# Tuning a nanobody against LsrG

The target is the autoinducer 2-degrading protein LsrG from Lacipirellulaceae.

Target sequence: MIALSVKFDVAPEHVEAFRVAVLQHAKNSLGEEGCRRFDVCIDPEDAQRFFLYEMYDDKEALEVHRAADYFTKFGDTIENWVTDKDISLWKLASATAADAV

Starting nanobody (VHH) sequence: DVQLVESGGGLVNPGGSLRLSCAASGRFRSSIATGWFRQAPGKEREFVVAIDVTGDTKDAVSLEGRFTISRDNAKNTVYLQINSLRPEDTAVYYCASGSPFRESLSDSVEDYKYWGQGTLVTVSS

Predicted starting complex, target first:
Amino acid sequence: MIALSVKFDVAPEHVEAFRVAVLQHAKNSLGEEGCRRFDVCIDPEDAQRFFLYEMYDDKEALEVHRAADYFTKFGDTIENWVTDKDISLWKLASATAADAV
Amino acid sequence: DVQLVESGGGLVNPGGSLRLSCAASGRFRSSIATGWFRQAPGKEREFVVAIDVTGDTKDAVSLEGRFTISRDNAKNTVYLQINSLRPEDTAVYYCASGSPFRESLSDSVEDYKYWGQGTLVTVSS
Repeated sequence: MIALSVKFDVAPEHVEAFRVAVLQHAKNSLGEEGCRRFDVCIDPEDAQRFFLYEMYDDKEALEVHRAADYFTKFGDTIENWVTDKDISLWKLASATAADAV
Repeated sequence: DVQLVESGGGLVNPGGSLRLSCAASGRFRSSIATGWFRQAPGKEREFVVAIDVTGDTKDAVSLEGRFTISRDNAKNTVYLQINSLRPEDTAVYYCASGSPFRESLSDSVEDYKYWGQGTLVTVSS
């Protein structure tokens, strides 16, 4: 299982538009058979900073995600709103779950 | 926005090995696909190998697997390991980056927007 950390710095005049777009992107991504998690987080001290925590079954599932038409459309939409982007890929060392009851 | 600096070029004997580095700095430095190209005197830039942010690679088939790309994410540095060096590998080697917003493992020069200044590799005869 692959975990993906994506951080965006967004120009202040585009933050609300980015929020709408990234939440729709999260919904689209969660429709994929191989996407297990897609959380959208906002820095509590800087509304311009977003953190996406994503999980995919394997590298092939991540390739399916990155090949989707809505992935390309999302990139095109946000390209002029984003002032920085950071991405890192992680392997899950242990498959643990805290059962929410 | 991203800046790329190559290093590690030099003079080597035939059959030797060399490791080139491409250090990325500035905005988007951790979110770019990186490619290596080379240019021999009087020739056009030629694709060597590329790596994307997920670790997928694309190699030039003509280079017979002698060129291996790797990434150190903590240093924002991509490496090119060149093995079994031949006199025809003599060239200026360039690293280049694509867009942080488009997925592409491309072998085409025109798909790369940001370029380093190059590092010279000379294989003696």

The site spans a helical stretch of the target, from K59 to E79, and the strand running from T83 to L89. Numbering is sequential along each chain and follows no antibody scheme. Every structure and outcome here is computed, with nothing measured at the bench. Each trial mutates the working design, the best so far, beginning with the starting nanobody.

## CDR3 and its neighboring loops

Trial 1. What happens when CDR3 takes F101→Y and E103→P?

Prediction: The modelled interface deteriorates sharply, and both mutations are dropped. F101 nestles against target G75, I78, E79 and V82, while E103 forms a salt bridge with target R66. The mutant has no reliable pose, so its contacts are unknown. Tyrosine may put a hydroxyl where there is little room, and proline removes a charge while constraining the loop; either could be responsible.

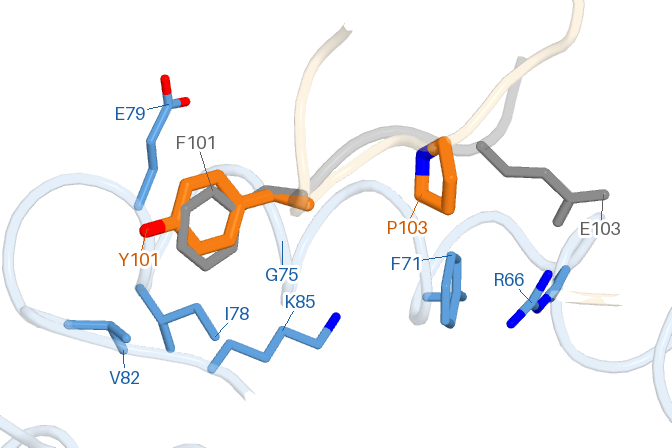
F101→Y and E103→P near target R66, G75, I78, E79 and V82, with old side chains gray, new ones orange and target residues blue. These views use one predicted model apiece and draw its polar contacts as dashes; the text follows the consensus of the predictions, so the two can differ.

Trial 2. How does the nanobody fare with V53→I in CDR2 and E103→D in CDR3?

Prediction: It scores below the working design, which stands. I53 keeps valine's contact with target I87 and also reaches L89, and D103 still pairs with target R66. Binder S31, however, loses its hold on target K85. The shorter acid or the larger hydrophobe may shift the loops, at a cost that new contacts elsewhere do not repay.

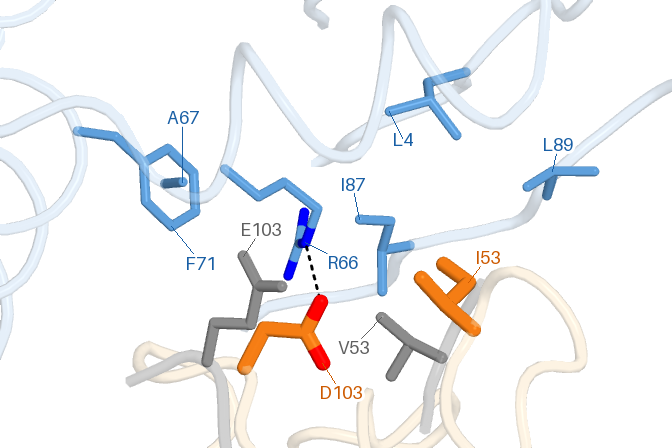
V53→I and E103→D with target R66, I87 and L89.

Trial 3. What follows from F28→Y, V53→Q and F101→M, one in each CDR?

Prediction: The mutant is predicted to bind far more weakly and is discarded. Beforehand, F28 lies along target T83, D84 and K85, V53 touches target I87, and F101 sits against target G75, I78, E79 and V82. No trustworthy pose emerges afterward. Making two nonpolar contacts more polar while replacing a rigid ring with a flexible chain plausibly disrupts the packing.

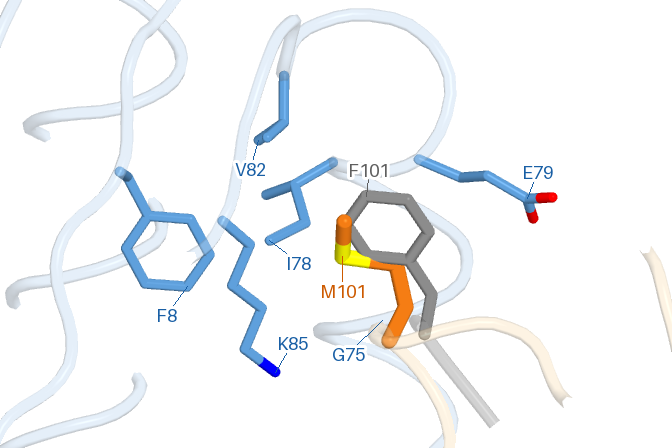
F101→M among target G75, I78, E79 and V82.

## CDR1 and CDR2 across strand and helix

Trial 4. What do S31→A in CDR1 and D56→S in CDR2 do?

Prediction: The modelled interface improves, and this becomes the working design. A31 gives up serine's hydrogen bond to the target K85 backbone but still rests on K85 and I87, and binder S30 gains a bond to the target I87 backbone. D56 pairs with target K59 but also lies near the like-charged E63; neutral S56 hydrogen-bonds to E63 instead. Relieving that repulsion may be worth a salt bridge, though A31 could also contribute.

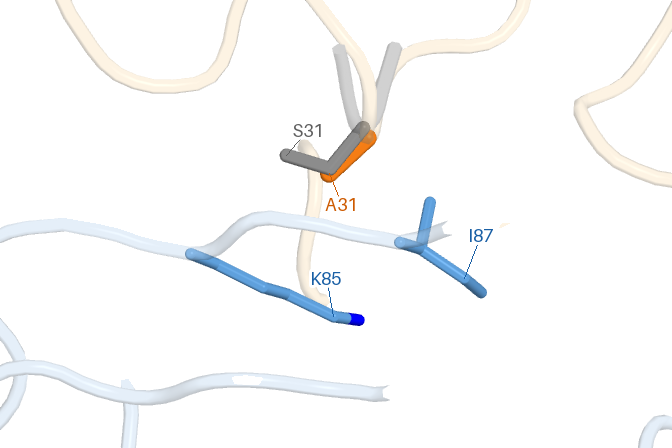
S31→A beside target K85 and I87.

Trial 5. How do S30→N, K58→L and G98→R, spread over the CDRs, affect the interface?

Prediction: The score is essentially unchanged, and the working design stays. Like serine, N30 hydrogen-bonds to target D86. It also packs against that residue, and its bond to target I87 runs backbone to backbone. Positions 58 and 98 make no lasting target contact before or after. Binder D52 now pairs with target R66 but approaches the acidic E63, and S56 loses its bond to E63, so gains and losses may cancel.

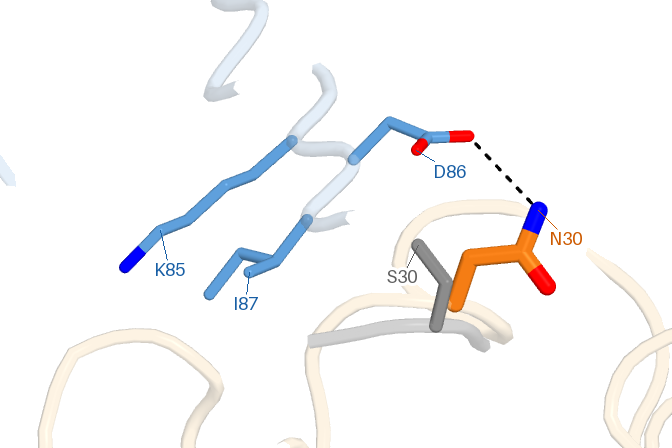
S30→N beside target K85, D86 and I87.

Trial 6. What comes of D52→T in CDR2 and K113→R in CDR3?

Prediction: The pair scores above the working design and is carried forward. D52 only grazes target R66, and T52 has no steady partner. R113 just reaches target E79, where lysine makes no stable contact. Such faint contacts explain little, although removing an acid near target E63 and offering E79 a longer basic side chain both make electrostatic sense.

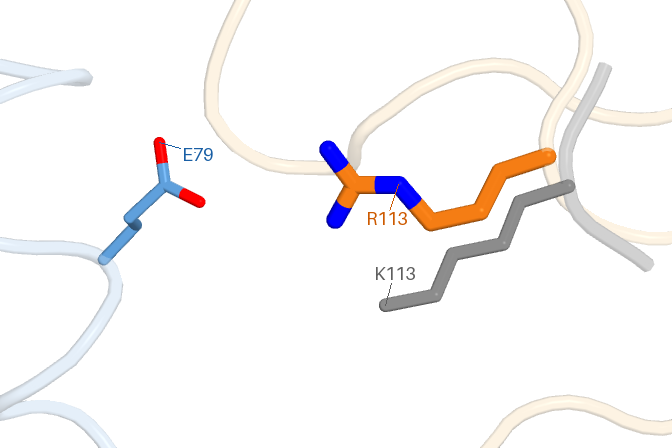
K113→R near target E79.

Trial 7. How does CDR1 respond to S30→N, I32→L and T34→I?

Prediction: The design scores far below the working one and is set aside. N30 keeps hydrogen bonds to target D86 and I87 and adds packing on D86, while binder R27 slips off target D84. Neither 32 nor 34 engages the target in either form. The contacts hardly account for so large a drop; a change in how the loop is supported is one possibility.

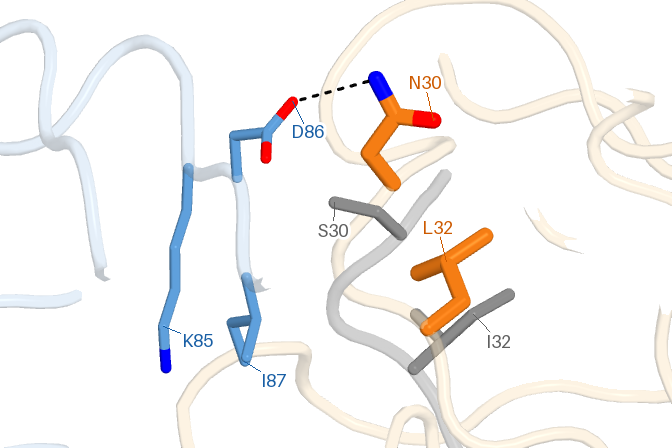
S30→N and I32→L with target K85, D86 and I87.

Trial 8. What if S30→N comes with S104→A in CDR3?

Prediction: Binding is predicted to be weaker, so neither mutation is kept. N30 preserves serine's bonds to target D86 and the I87 backbone and adds packing on D86. Position 104 has no steady partner as serine or alanine. Binder R27 again leaves target D84, which may matter, but the cause is unclear.

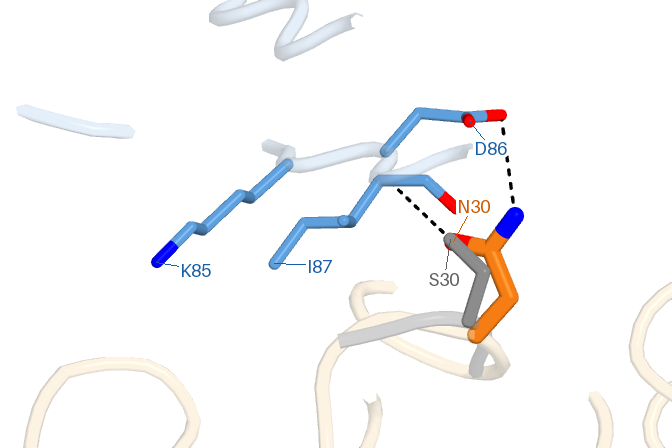
S30→N next to target K85, D86 and I87.

Trial 9. And what about S30→N, K58→L and S104→A together?

Prediction: The modelled interface deteriorates, leaving the working design as it is. N30 again engages target D86 and the I87 backbone, while 58 and 104 stay out of steady contact. Binder F28 reaches target V82 and binder E103 pairs with target K85, but binder R102 loses a salt bridge to target E79. These exchanges offer no clear explanation.

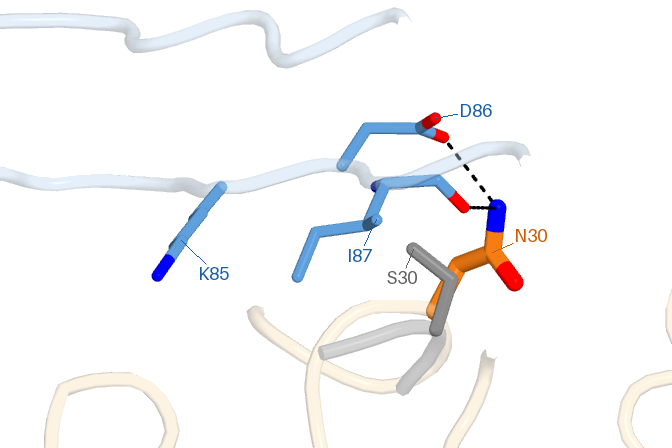
S30→N alongside target K85, D86 and I87.

Trial 10. How do S30→N, K58→L and G98→R fare now that T52 and R113 are present?

Prediction: The nanobody is predicted to bind more tightly, and all three mutations join the working design. N30 packs on target D86 and bonds to it, and now holds the target I87 backbone through both side chain and main chain. Binder T54 gains hydrogen bonds to target K59 and R66, and F28 reaches target V82, although R102 lets go of target E79. Positions 58 and 98 still have no steady partner, so any effect is probably indirect. The same mutations are neutral in trial 5, showing that their value depends on the background.

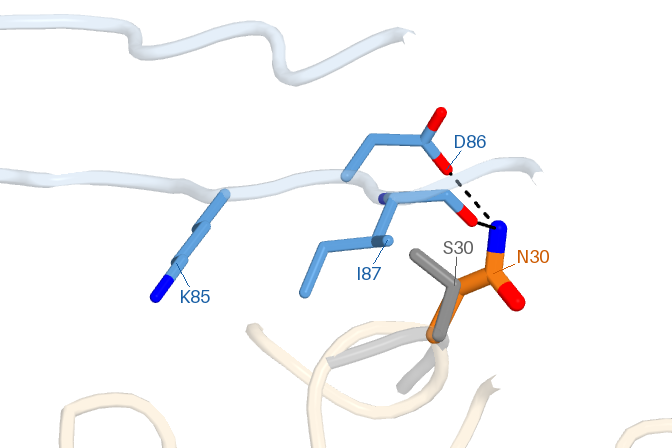
S30→N at target K85, D86 and I87.

## CDR1 and CDR3 at the acidic patches

Trial 11. What results from N30→P in CDR1 with F101→G and R102→Y in CDR3?

Prediction: The score falls far below the working design's, and the mutations are rejected. No dependable pose is found. Proline lacks the amide side chain and backbone NH available to N30 for bonding along target D86 and I87. Glycine cannot fill the space F101 occupies by target I78 and V82, and tyrosine cannot reproduce R102's salt bridge to target D76. Any of these could be costly.

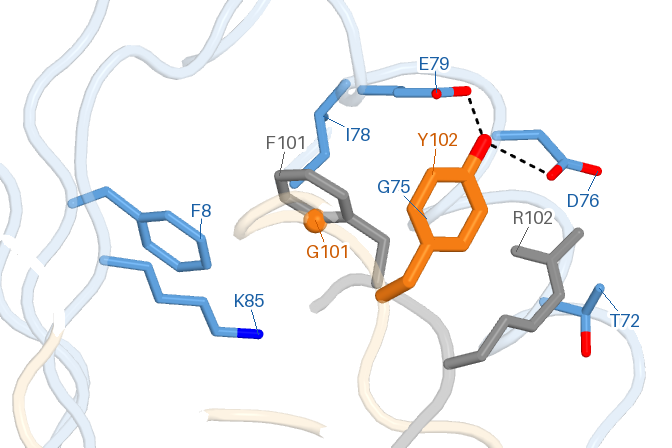
F101→G and R102→Y near target G75, D76, I78 and E79.

Trial 12. What is the effect of N30→D in CDR1 with S104→F and R113→Y in CDR3?

Prediction: Much weaker binding is predicted, and the working design is retained. D30 keeps the main-chain bond to target I87 but puts a negative charge beside target D86, where asparagine makes a hydrogen bond. S104, which by now touches target R66, gives way to a ring resting on target A67. Y113 loses arginine's salt bridge to target E79. Poorer charge matching at both acids is a likely cause.

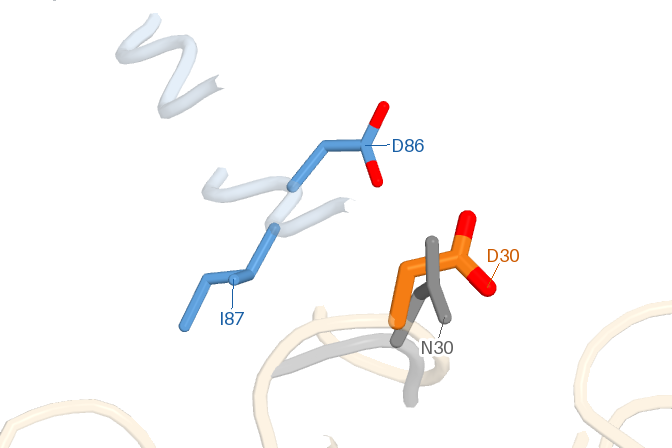
N30→D beside target D86 and I87.

Trial 13. How does CDR3 take P100→T, R102→Y and R113→K?

Prediction: The modelled interface deteriorates greatly, so none is adopted. T100 keeps proline's backbone bond to target K85, and K113 still pairs with target E79. Y102 packs on target T72 and D76 but trades the D76 salt bridge for a hydrogen bond. Binder N30 also loses its main-chain bond to target I87. The missing charge or the loss of proline's rigidity may be to blame.

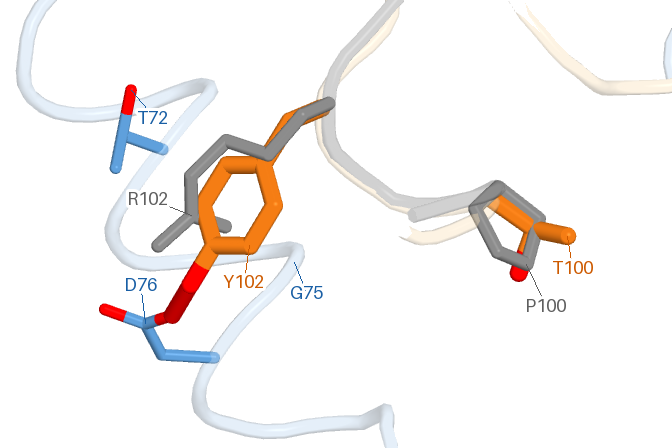
P100→T and R102→Y with target T72, G75 and D76.

Trial 14. What do R27→K and I32→L in CDR1 do alongside S104→A in CDR3?

Prediction: This variant scores above the working design and replaces it. R27 hydrogen-bonds to the target T83 backbone, whereas K27 lies against target D84, keeping a positive charge near that acid. Position 32 still has no steady partner, and A104 touches target R66 as serine does. The contacts do not single out a cause. I32→L and S104→A both appear in earlier, lower-scoring trials, so a poor combination does not condemn each of its members.

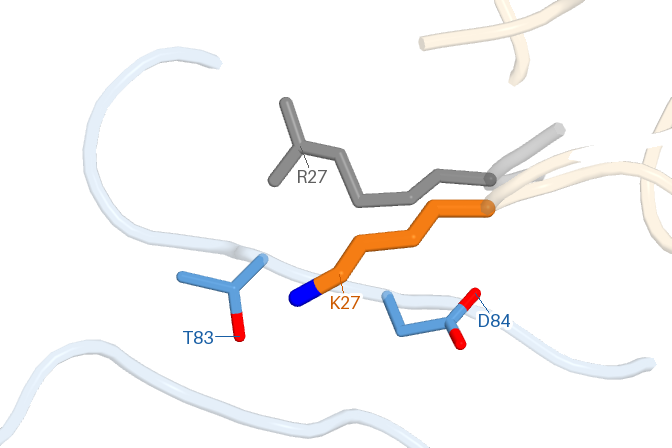
R27→K beside target T83 and D84.

Trial 15. What happens with K27→E and F28→L in CDR1?

Prediction: The mutant is predicted to bind much more weakly and is not kept. E27 brings a like charge to target D84. F28 covers target V82 through K85 and bonds to D84 through its backbone, but L28 holds none of this. Repulsion and the loss of a broad, flat ring probably loosen this end of the loop.

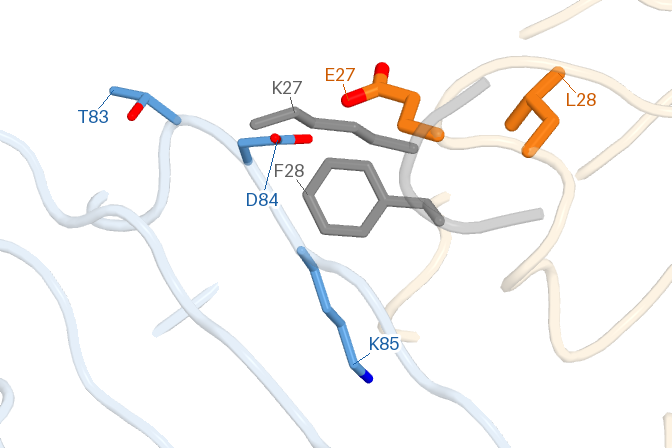
K27→E and F28→L near target T83, D84 and K85, with the old binder laid onto the new pose.

Trial 16. How do F28→W in CDR1 and F101→Q and E103→T in CDR3 fare?

Prediction: They score far below the working design, which remains. The larger W28 shifts toward target E79 and loses T83 and D84, while binder N30 releases target D86. Q101 hydrogen-bonds to target D76 and E79 but leaves the nonpolar I78 and V82. T103 still touches target R66 and F71, without glutamate's salt bridges to target R66 and K85. The new hydrogen bonds apparently cannot replace the lost packing and charge pairing.

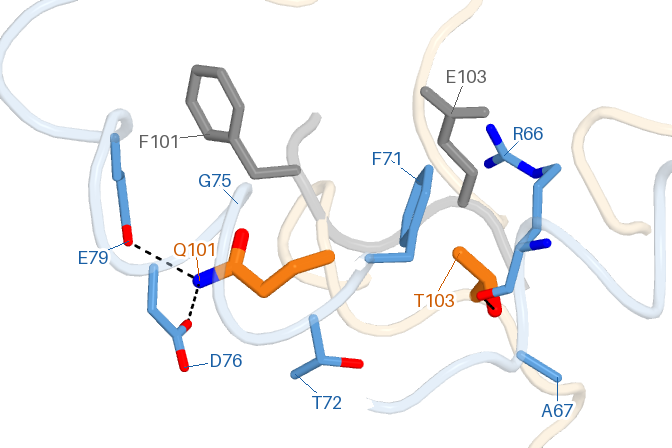
F101→Q and E103→T among target R66, F71, T72, G75, D76 and E79.

Trial 17. What do R102→G, E103→I and R113→K do in CDR3?

Prediction: The modelled interface deteriorates steeply, and the working design stands. G102 loses the salt bridge to target D76. I103 rests on target T72, away from glutamate's partners R66 and K85. K113 no longer pairs with target E79, although it does in trial 13, suggesting that the whole loop moves once its central charges are gone.

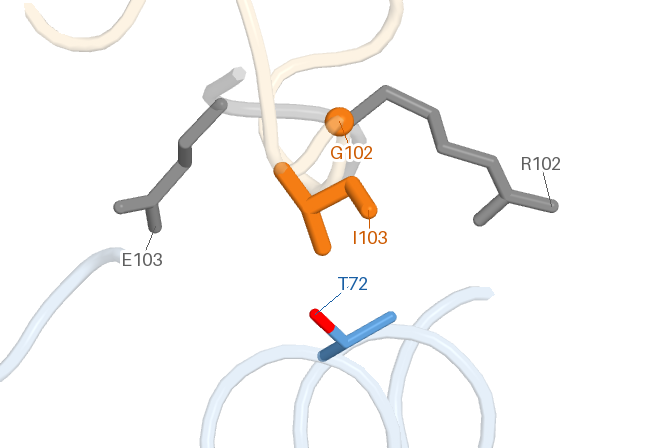
R102→G and E103→I near target T72, with the old binder laid onto the new pose.

## The whole interface

The best design comes from trial 14 and carries the mutations of trials 4, 6, 10 and 14. It scores far above the starting nanobody, and its interface is modelled with confidence.

Final sequence: DVQLVESGGGLVNPGGSLRLSCAASGKFRNALATGWFRQAPGKEREFVVAITVTGSTLDAVSLEGRFTISRDNAKNTVYLQINSLRPEDTAVYYCASRSPFREALSDSVEDYRYWGQGTLVTVSS

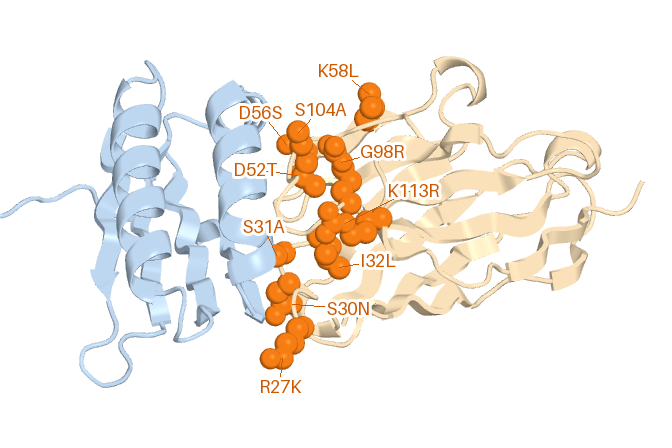
The final complex, with the target pale blue, the binder pale orange and side chains that differ from the start shown as orange spheres.

Since mutations always come in groups, the preferences at individual positions are inferences. The predictions favor phenylalanine at two binder positions: 28, along target V82 to K85, and 101, against target G75, I78, E79 and V82. Every variant replacing either scores far lower. Nearby, they favor small nonpolar A31 and V53 on target I87, T54 against target L62, R66 and L89, and P100 bonding through its backbone to target K85.

They also favor matched charges: binder R102 for target D76, R113 for target E79, E103 for target R66 and K85, and a basic residue at 27 by target D84. Neutral hydrogen-bonding side chains suit binder position 30, at target D86 and I87, and position 56, at target E63.

The predictions argue against acids facing target E63, D84 or D86, against removing CDR3's paired charges, and against trading the phenylalanines' packing for polar contacts.